The target is a DUF7344 domain-containing protein from Halomarina, or possibly one domain of it.

Target sequence: MTRPQPSAATVKSPTASHRAISLDDLFEVLSSEWRRRAVRALSTRSEATTAEEFVDTLHAEHGTTTDRSETRLAFHHNHLPRLAQYGIVEYDRETGLVGPGENLSEAASSLAAVAEDGSTPRVEH

Starting minibinder: SKVEEYLQDIKERLDFQIEFTSALIKRLKNPETSPEQRKEIIKLLEEVARSFLNFLERQLEKIKEELKKQ

Predicted starting complex, target first:
């Protein structure tokens, strides 16, 4: 089987495979505290889980005042699709499974470079 | 309203970029930060500034467009 010849990928510079997410896009996706929490949590897990289970765990870990149902809706309709848009997570809305995407390591590394000093926590309202 | 949403997006982005910038400046002041890391941090700080300015321009255009629909 001859795979499509990747013309751009063949002549790309050494950083081309990890330039799928611009700094601008990283800031857009990571400006949400919930999305930052999701990236950190998923970077320590290697297996897909149900989105409901994943979100419930995050909700429990962060002691938020936001209702769990509202958090689930926000993740299903906003946070997970947005993370999936940039390949940070793999999110299958039909099966409800969420797992690491190919760009998770890049996103997590960007957070580690910044958030190791403990970015000021934001209270969810 | 859509305008209030765009303004809230600006605030949320600004708050995160302030934390991001502050953390990077702290790393520049750390004596353990290597010369290679310093170069990367300075380059990143320049990109952060450009990214924020471009974001603001986009948000202002969205707000102007929304106000014209009124």
């Amino acid at each position: 089987m001859t795979r499509p010849q990747p013309s751009a990928a063949t002549v790309k510079s050494p950083t081309a495979s990890h330039r799928a997410i611009s700094l601008d896009d990283l800031f857009e996706v990571l400006s949400s505290e919930w999305r930052r929490r999701a990236v950190r949590a998923l970077s320590t897990r290697s297996e897909a889980t149900t989105a409901e289970e994943f979100v419930d765990t995050l909700h429990a870990e962060h002691g938020t005042t936001t209702d769990r149902s509202e958090t689930r809706l926000a993740f299903h309709h906003n946070h997970l699709p947005r993370l999936a848009q940039y390949g940070i997570v793999e999110y299958d809305r039909e099966t409800g499974l969420v797992g690491p995407g190919e760009n998770l390591s890049e996103a997590a590394s960007s957070l580690a470079a910044v958030a190791e000093d403990g970015s000021t926590p934001r209270v969810e309202h | 309203s859509k305008v209030e949403e765009y303004l809230q997006d600006i605030k949320e982005r600004l708050d995160f970029q302030i934390e991001f910038t502050s953390a990077l400046i702290k790393r520049l002041k750390n004596p353990e930060t290597s010369p290679e890391q310093r170069k990367e941090i300075i380059k990143l700080l320049e990109e952060v500034a450009r990214s924020f300015l471009n974001f603001l321009e986009r948000q202002l255009e969205k707000i102007k467009e929304e106000l014209k629909k009124q």

All structures and effects described here are predictions from models, and none has been checked by experiment.

The first variant makes two changes in the binder's first helix, R13I and Q17I. Both original residues lie against the target's Phe27, and Arg13 also forms a salt bridge with the target's Asp24. The variant ranks far worse than the starting design, which remains the template, and it cannot be placed on the target with confidence. Isoleucine cannot pair with a carboxylate, so losing the bridge is a plausible cause, though either change could contribute.

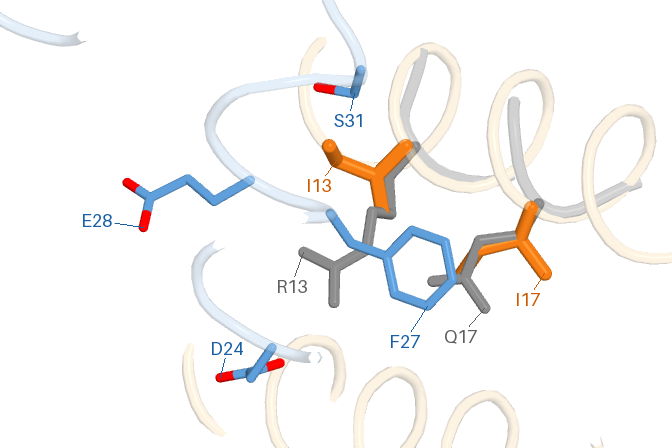
R13I and Q17I laid onto the earlier pose, with old side chains in gray, new ones in orange, and target residues Asp24, Phe27, Glu28 and Ser31 in blue. Dashes in these pictures mark polar contacts in a single prediction; the description keeps to bonds found in a majority of the models.

E12A and E19M remove two acids from the same helix. Glu12 grazes the target's Ser31 and Ser32, and Glu19 grazes its Val114 and Ser119. Predicted affinity rises, and this variant becomes the template. In a shifted pose, Ala12 still brushes Ser31, while Met19 settles against Val114. A flexible, nonpolar side chain probably suits that valine better than a charged one, but the two changes share the credit.

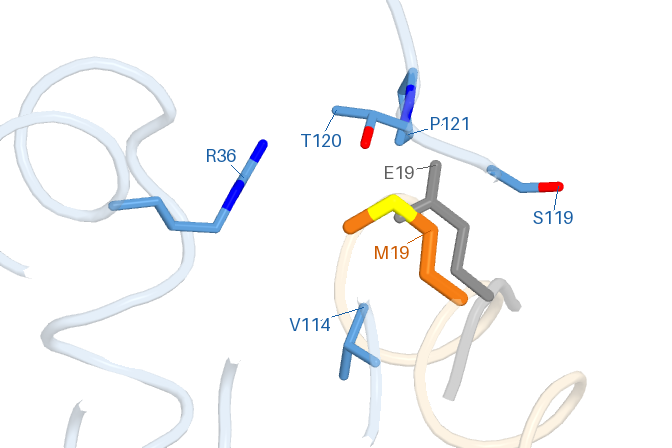
E19M, with the old binder laid onto the new pose, near target residues Arg36, Val114 and Ser119 to Pro121.

In the second helix, E47F replaces a glutamate that only just reaches the target's Leu23. The modelled interaction gets weaker, so the change is dropped. The new ring does lie against Leu23 and Asp24, and the binder's Phe20 picks up Leu23 as the pose moves. The added contacts do not explain the loss, although crowding the charged Asp24 with a nonpolar ring may carry a cost.

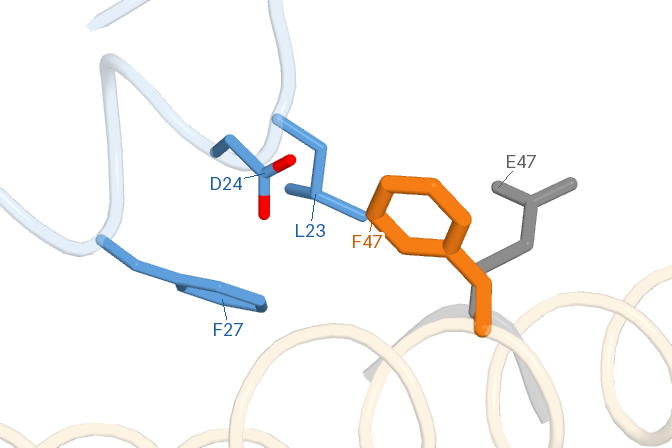
E47F beside the target's Leu23, Asp24 and Phe27.

R27H changes the binder's Arg27, a first-helix residue with no lasting contact to the target. The predicted effect is neutral, and the template stays. Histidine finds no stable partner either, as fits a position outside the interface.

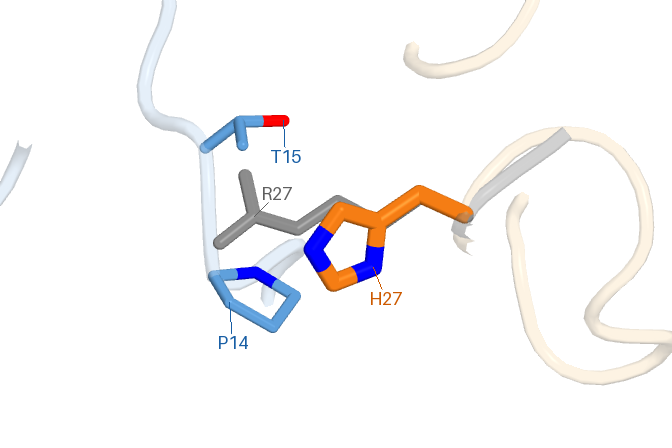
R27H, with the old binder laid onto the new pose, and the target's Pro14 and Thr15.

R27K replaces the same unengaged arginine while keeping its positive charge. This variant ranks about level with the template and is not kept. Lys27 also stays clear of the target. Elsewhere, the binder's Glu47 forms a salt bridge with the target's Arg19, without evident benefit.

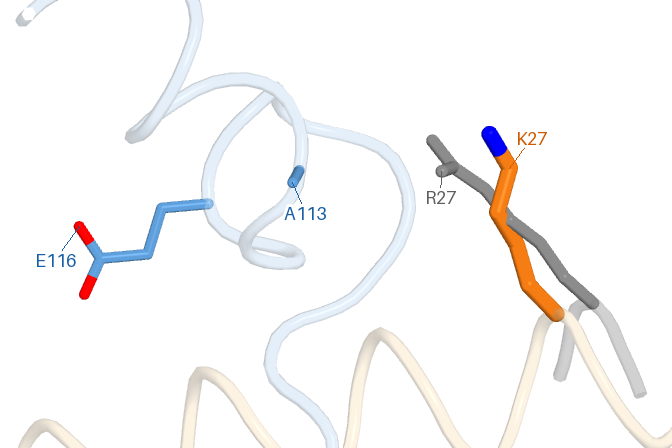
R27K with the target's Ala113 and Glu116.

The next variant pairs Q8K with F16S, both in the first helix. Gln8 has no regular partner, whereas Phe16 nestles among the target's Phe27, Leu30, Ser31, Arg36 and Leu111. Predicted affinity falls sharply, and both changes are discarded. No reliable binding arrangement emerges. F16S is the likelier cause, since a small, polar serine would leave this largely hydrophobic pocket unfilled.

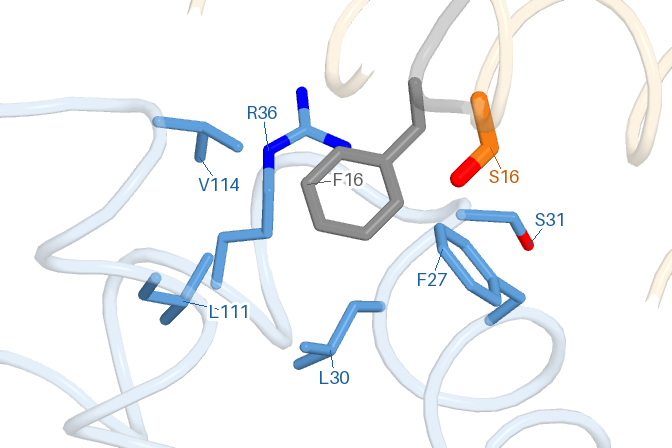
F16S among the target's Phe27, Leu30, Ser31, Arg36, Leu111 and Val114.

R58I changes a second-helix arginine that bridges to the target's Asp24 in the starting design but only skims it in the current template. The variant ranks worse and is set aside. The pose shifts, and Ile58 has no persistent contact. Even a loosely held positive charge near Asp24 appears to be useful.

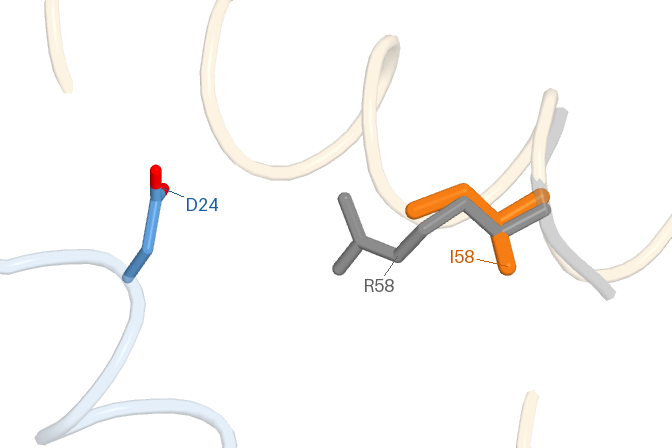
R58I and the target's Asp24.

K43E and R50E reverse two charges on the second helix, at positions that do not consistently touch the target. The modelled interaction gets stronger, and both changes enter the template. Neither glutamate makes a steady contact, though the binder's Ala23 now rests on the target's Ala113. Longer-range electrostatics or a small adjustment of the helices could be responsible, but the contacts offer no clear explanation.

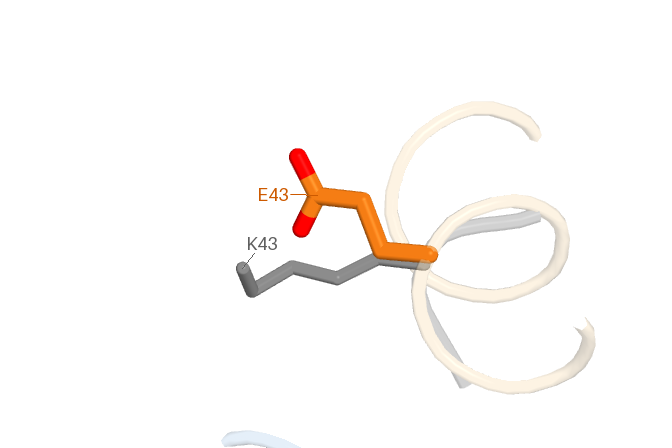
K43E, with the old binder laid onto the new pose and no target residue close enough to draw.

F20Y adds a hydroxyl to the first-helix ring that leans on the target's Phe27. Predicted affinity is essentially unchanged, and the template keeps phenylalanine. Tyr20 makes the same contact, suggesting that the ring does the work and the hydroxyl is simply tolerated.

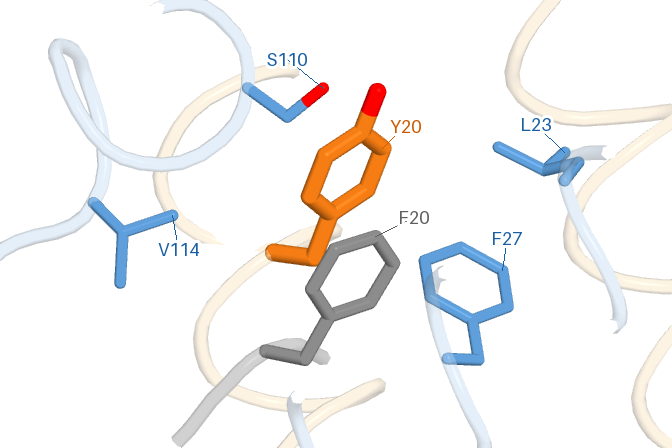
F20Y with the target's Leu23, Phe27, Ser110 and Val114.

A12L and L44Q alter one residue in each helix. Ala12 lightly touches the target's Ser31, and Leu44 sits against its Pro14 and Leu23. The predicted effect is negative, and neither change is retained. In the shifted pose, Leu12 gets no further than brushing Ser31, while Gln44 loses both partners. Putting an amide against that nonpolar patch is the more obvious liability, although it is not tested alone.

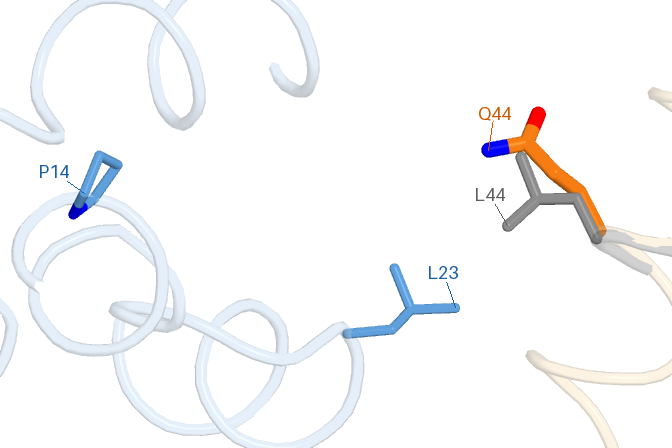
L44Q beside the target's Pro14 and Leu23.

F16S is then combined with I18L. Phe16 occupies its usual pocket, here including the target's Val114, and Ile18, also on the first helix, contacts the target's Pro121. This variant ranks far below the template, which stands. Ser16 retains only Leu30 and Ser31, and Leu18 loses the proline. The binder's Phe20 gains Leu26 and Leu30, and its Ser51 trades Phe27 for Leu23, while its Ala23 leaves Ala113. These rearrangements evidently do not compensate, and a second large loss involving F16S strengthens the case for the ring at 16.

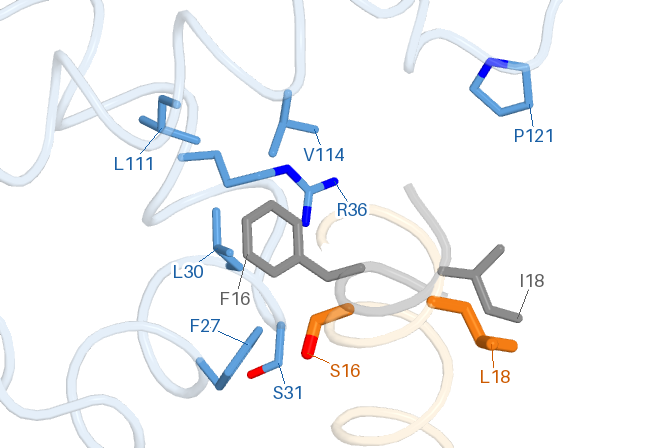
F16S and I18L with the target's Phe27, Leu30, Ser31, Arg36, Leu111, Val114 and Pro121.

Q17T shortens the first-helix glutamine that lies against the target's Phe27. Here predicted affinity rises, and the change is carried forward. Thr17 only grazes Phe27, and the binder's Ser51 loses its contact with that ring, so the gain is not explained by added packing. A shorter side chain may let its neighbours settle more comfortably. Because threonine is branched much like isoleucine, the result also hints that R13I was the main problem in the first variant.

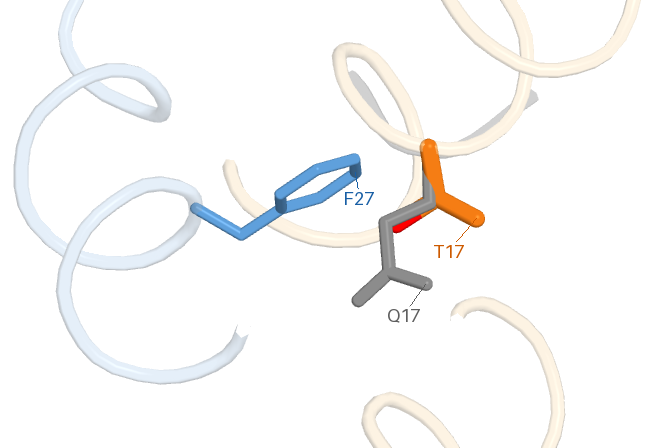
Q17T beside the target's Phe27.

R13W puts a large aromatic group in place of the arginine that pairs with the target's Asp24 and runs along Phe27 and Ser31. The modelled interaction becomes much weaker, leaving the template as it is. The model no longer settles on a trustworthy pose. This single change shows that position 13 is sensitive on its own, probably because tryptophan offers neither arginine's charge nor its slender reach.

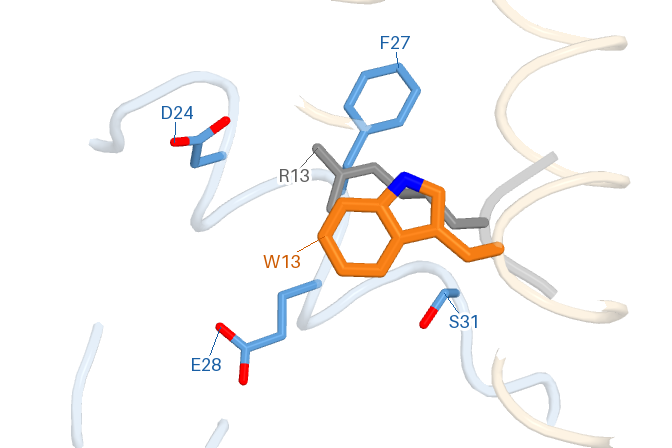
R13W with the target's Asp24, Phe27, Glu28 and Ser31.

Another variant combines F20M and L44R. In this template Phe20 contacts the target's Phe27 and Ser110, while Leu44 makes glancing contact with its Pro14, Arg19 and Leu23. The predicted effect is strongly negative, and the pair is rejected. The binder's placement becomes uncertain. Methionine gives up the flat aromatic face, and arginine brings a positive charge toward Arg19 and two nonpolar residues, so either could be responsible.

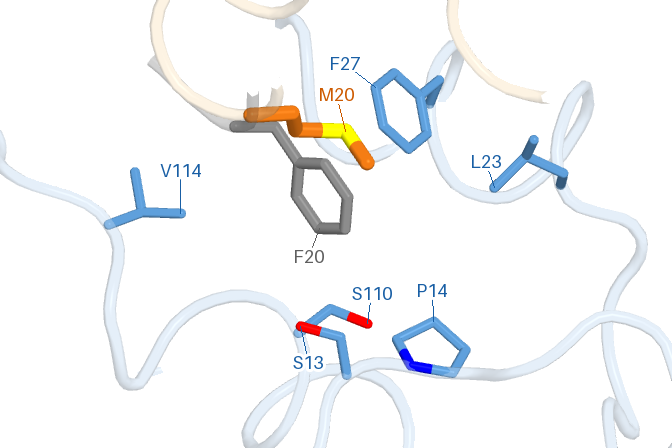
F20M laid onto the earlier pose, with target residues including Leu23, Phe27, Ser110 and Val114.

R13E and F16R change both the binder's partner for Asp24 and the ring in the pocket formed by the target's Phe27, Leu30, Ser31, Arg36 and Leu111. The variant ranks much worse and is not adopted. Again there is no dependable pose. Glu13 would face the like-charged Asp24, and Arg16 would bury a positive charge beside Arg36, so both are plausibly harmful.

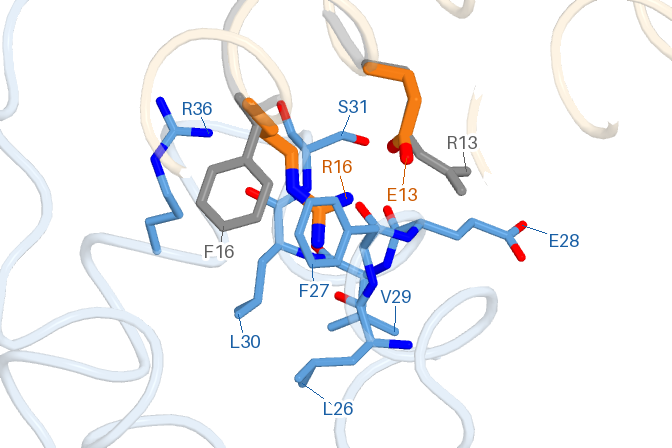
F16R and R13E laid onto the earlier pose, with the target's Leu26 to Ser31 and Arg36.

R13K and F20Y are both conservative changes. Arg13 holds the target's Asp24 and touches Phe27 and Ser31, while Phe20 rests on Phe27 and Ser110. Predicted affinity falls steeply, and the template is retained. Lys13 keeps the salt bridge and the Phe27 contact and adds a hydrogen bond to the Asp24 backbone, but loses Ser31. As the pose shifts, Tyr20 keeps Phe27 and exchanges Ser110 for Ala113 and Val114, and the binder's Ala23 loses Ala113. Since F20Y alone was neutral on an earlier template, suspicion falls on R13K. Arginine's broad, flat guanidinium group may matter as well as its charge.

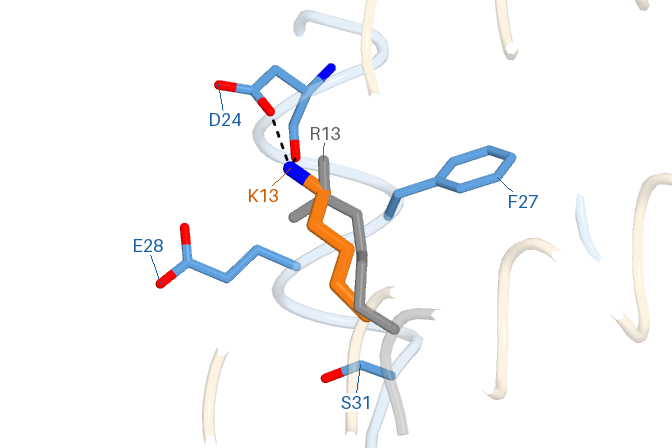
R13K with the target's Asp24, Phe27, Glu28 and Ser31.

The best design overall carries E12A, Q17T, E19M, K43E and R50E. It ranks far better than the start, and its interface is predicted with confidence.

Final sequence: SKVEEYLQDIKARLDFTIMFTSALIKRLKNPETSPEQRKEIIELLEEVAESFLNFLERQLEKIKEELKKQ

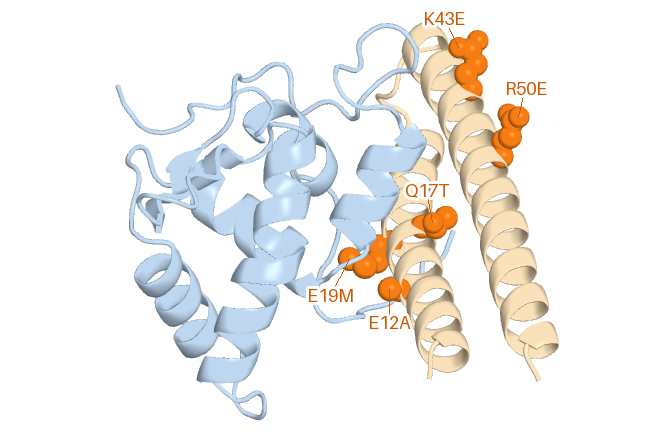
The final complex, with the target in pale blue, the binder in pale orange, and side chains that differ from the start as orange spheres.

The predictions favor a binder built around the target's Asp24 and Phe27 and the adjoining pocket. On the first helix, they call for arginine at 13 to pair with Asp24, phenylalanine at 16 to fill the pocket between Phe27, Leu30, Ser31, Arg36 and Leu111, and an aromatic ring at 20 against Phe27. Around these, they favor a compact threonine at 17, and alanine at 12 together with methionine at 19, which in the final model reaches the target's Arg36, Val114 and Glu116. Binder position 27 accepts either substitution tried.

On the second helix, the final model has Val48 against the target's Leu23 and Phe27, Ser51 and Arg58 engaging Asp24, and Glu47 paired with Arg19. Glutamates at 43 and 50 are favored as a pair, and leucine looks the safest choice at 44. The changes to avoid, on these predictions, are replacing Arg13, probably even with lysine, putting a small or charged residue at 16, making 44 polar, and exchanging Glu47 or Arg58 for a hydrophobic side chain.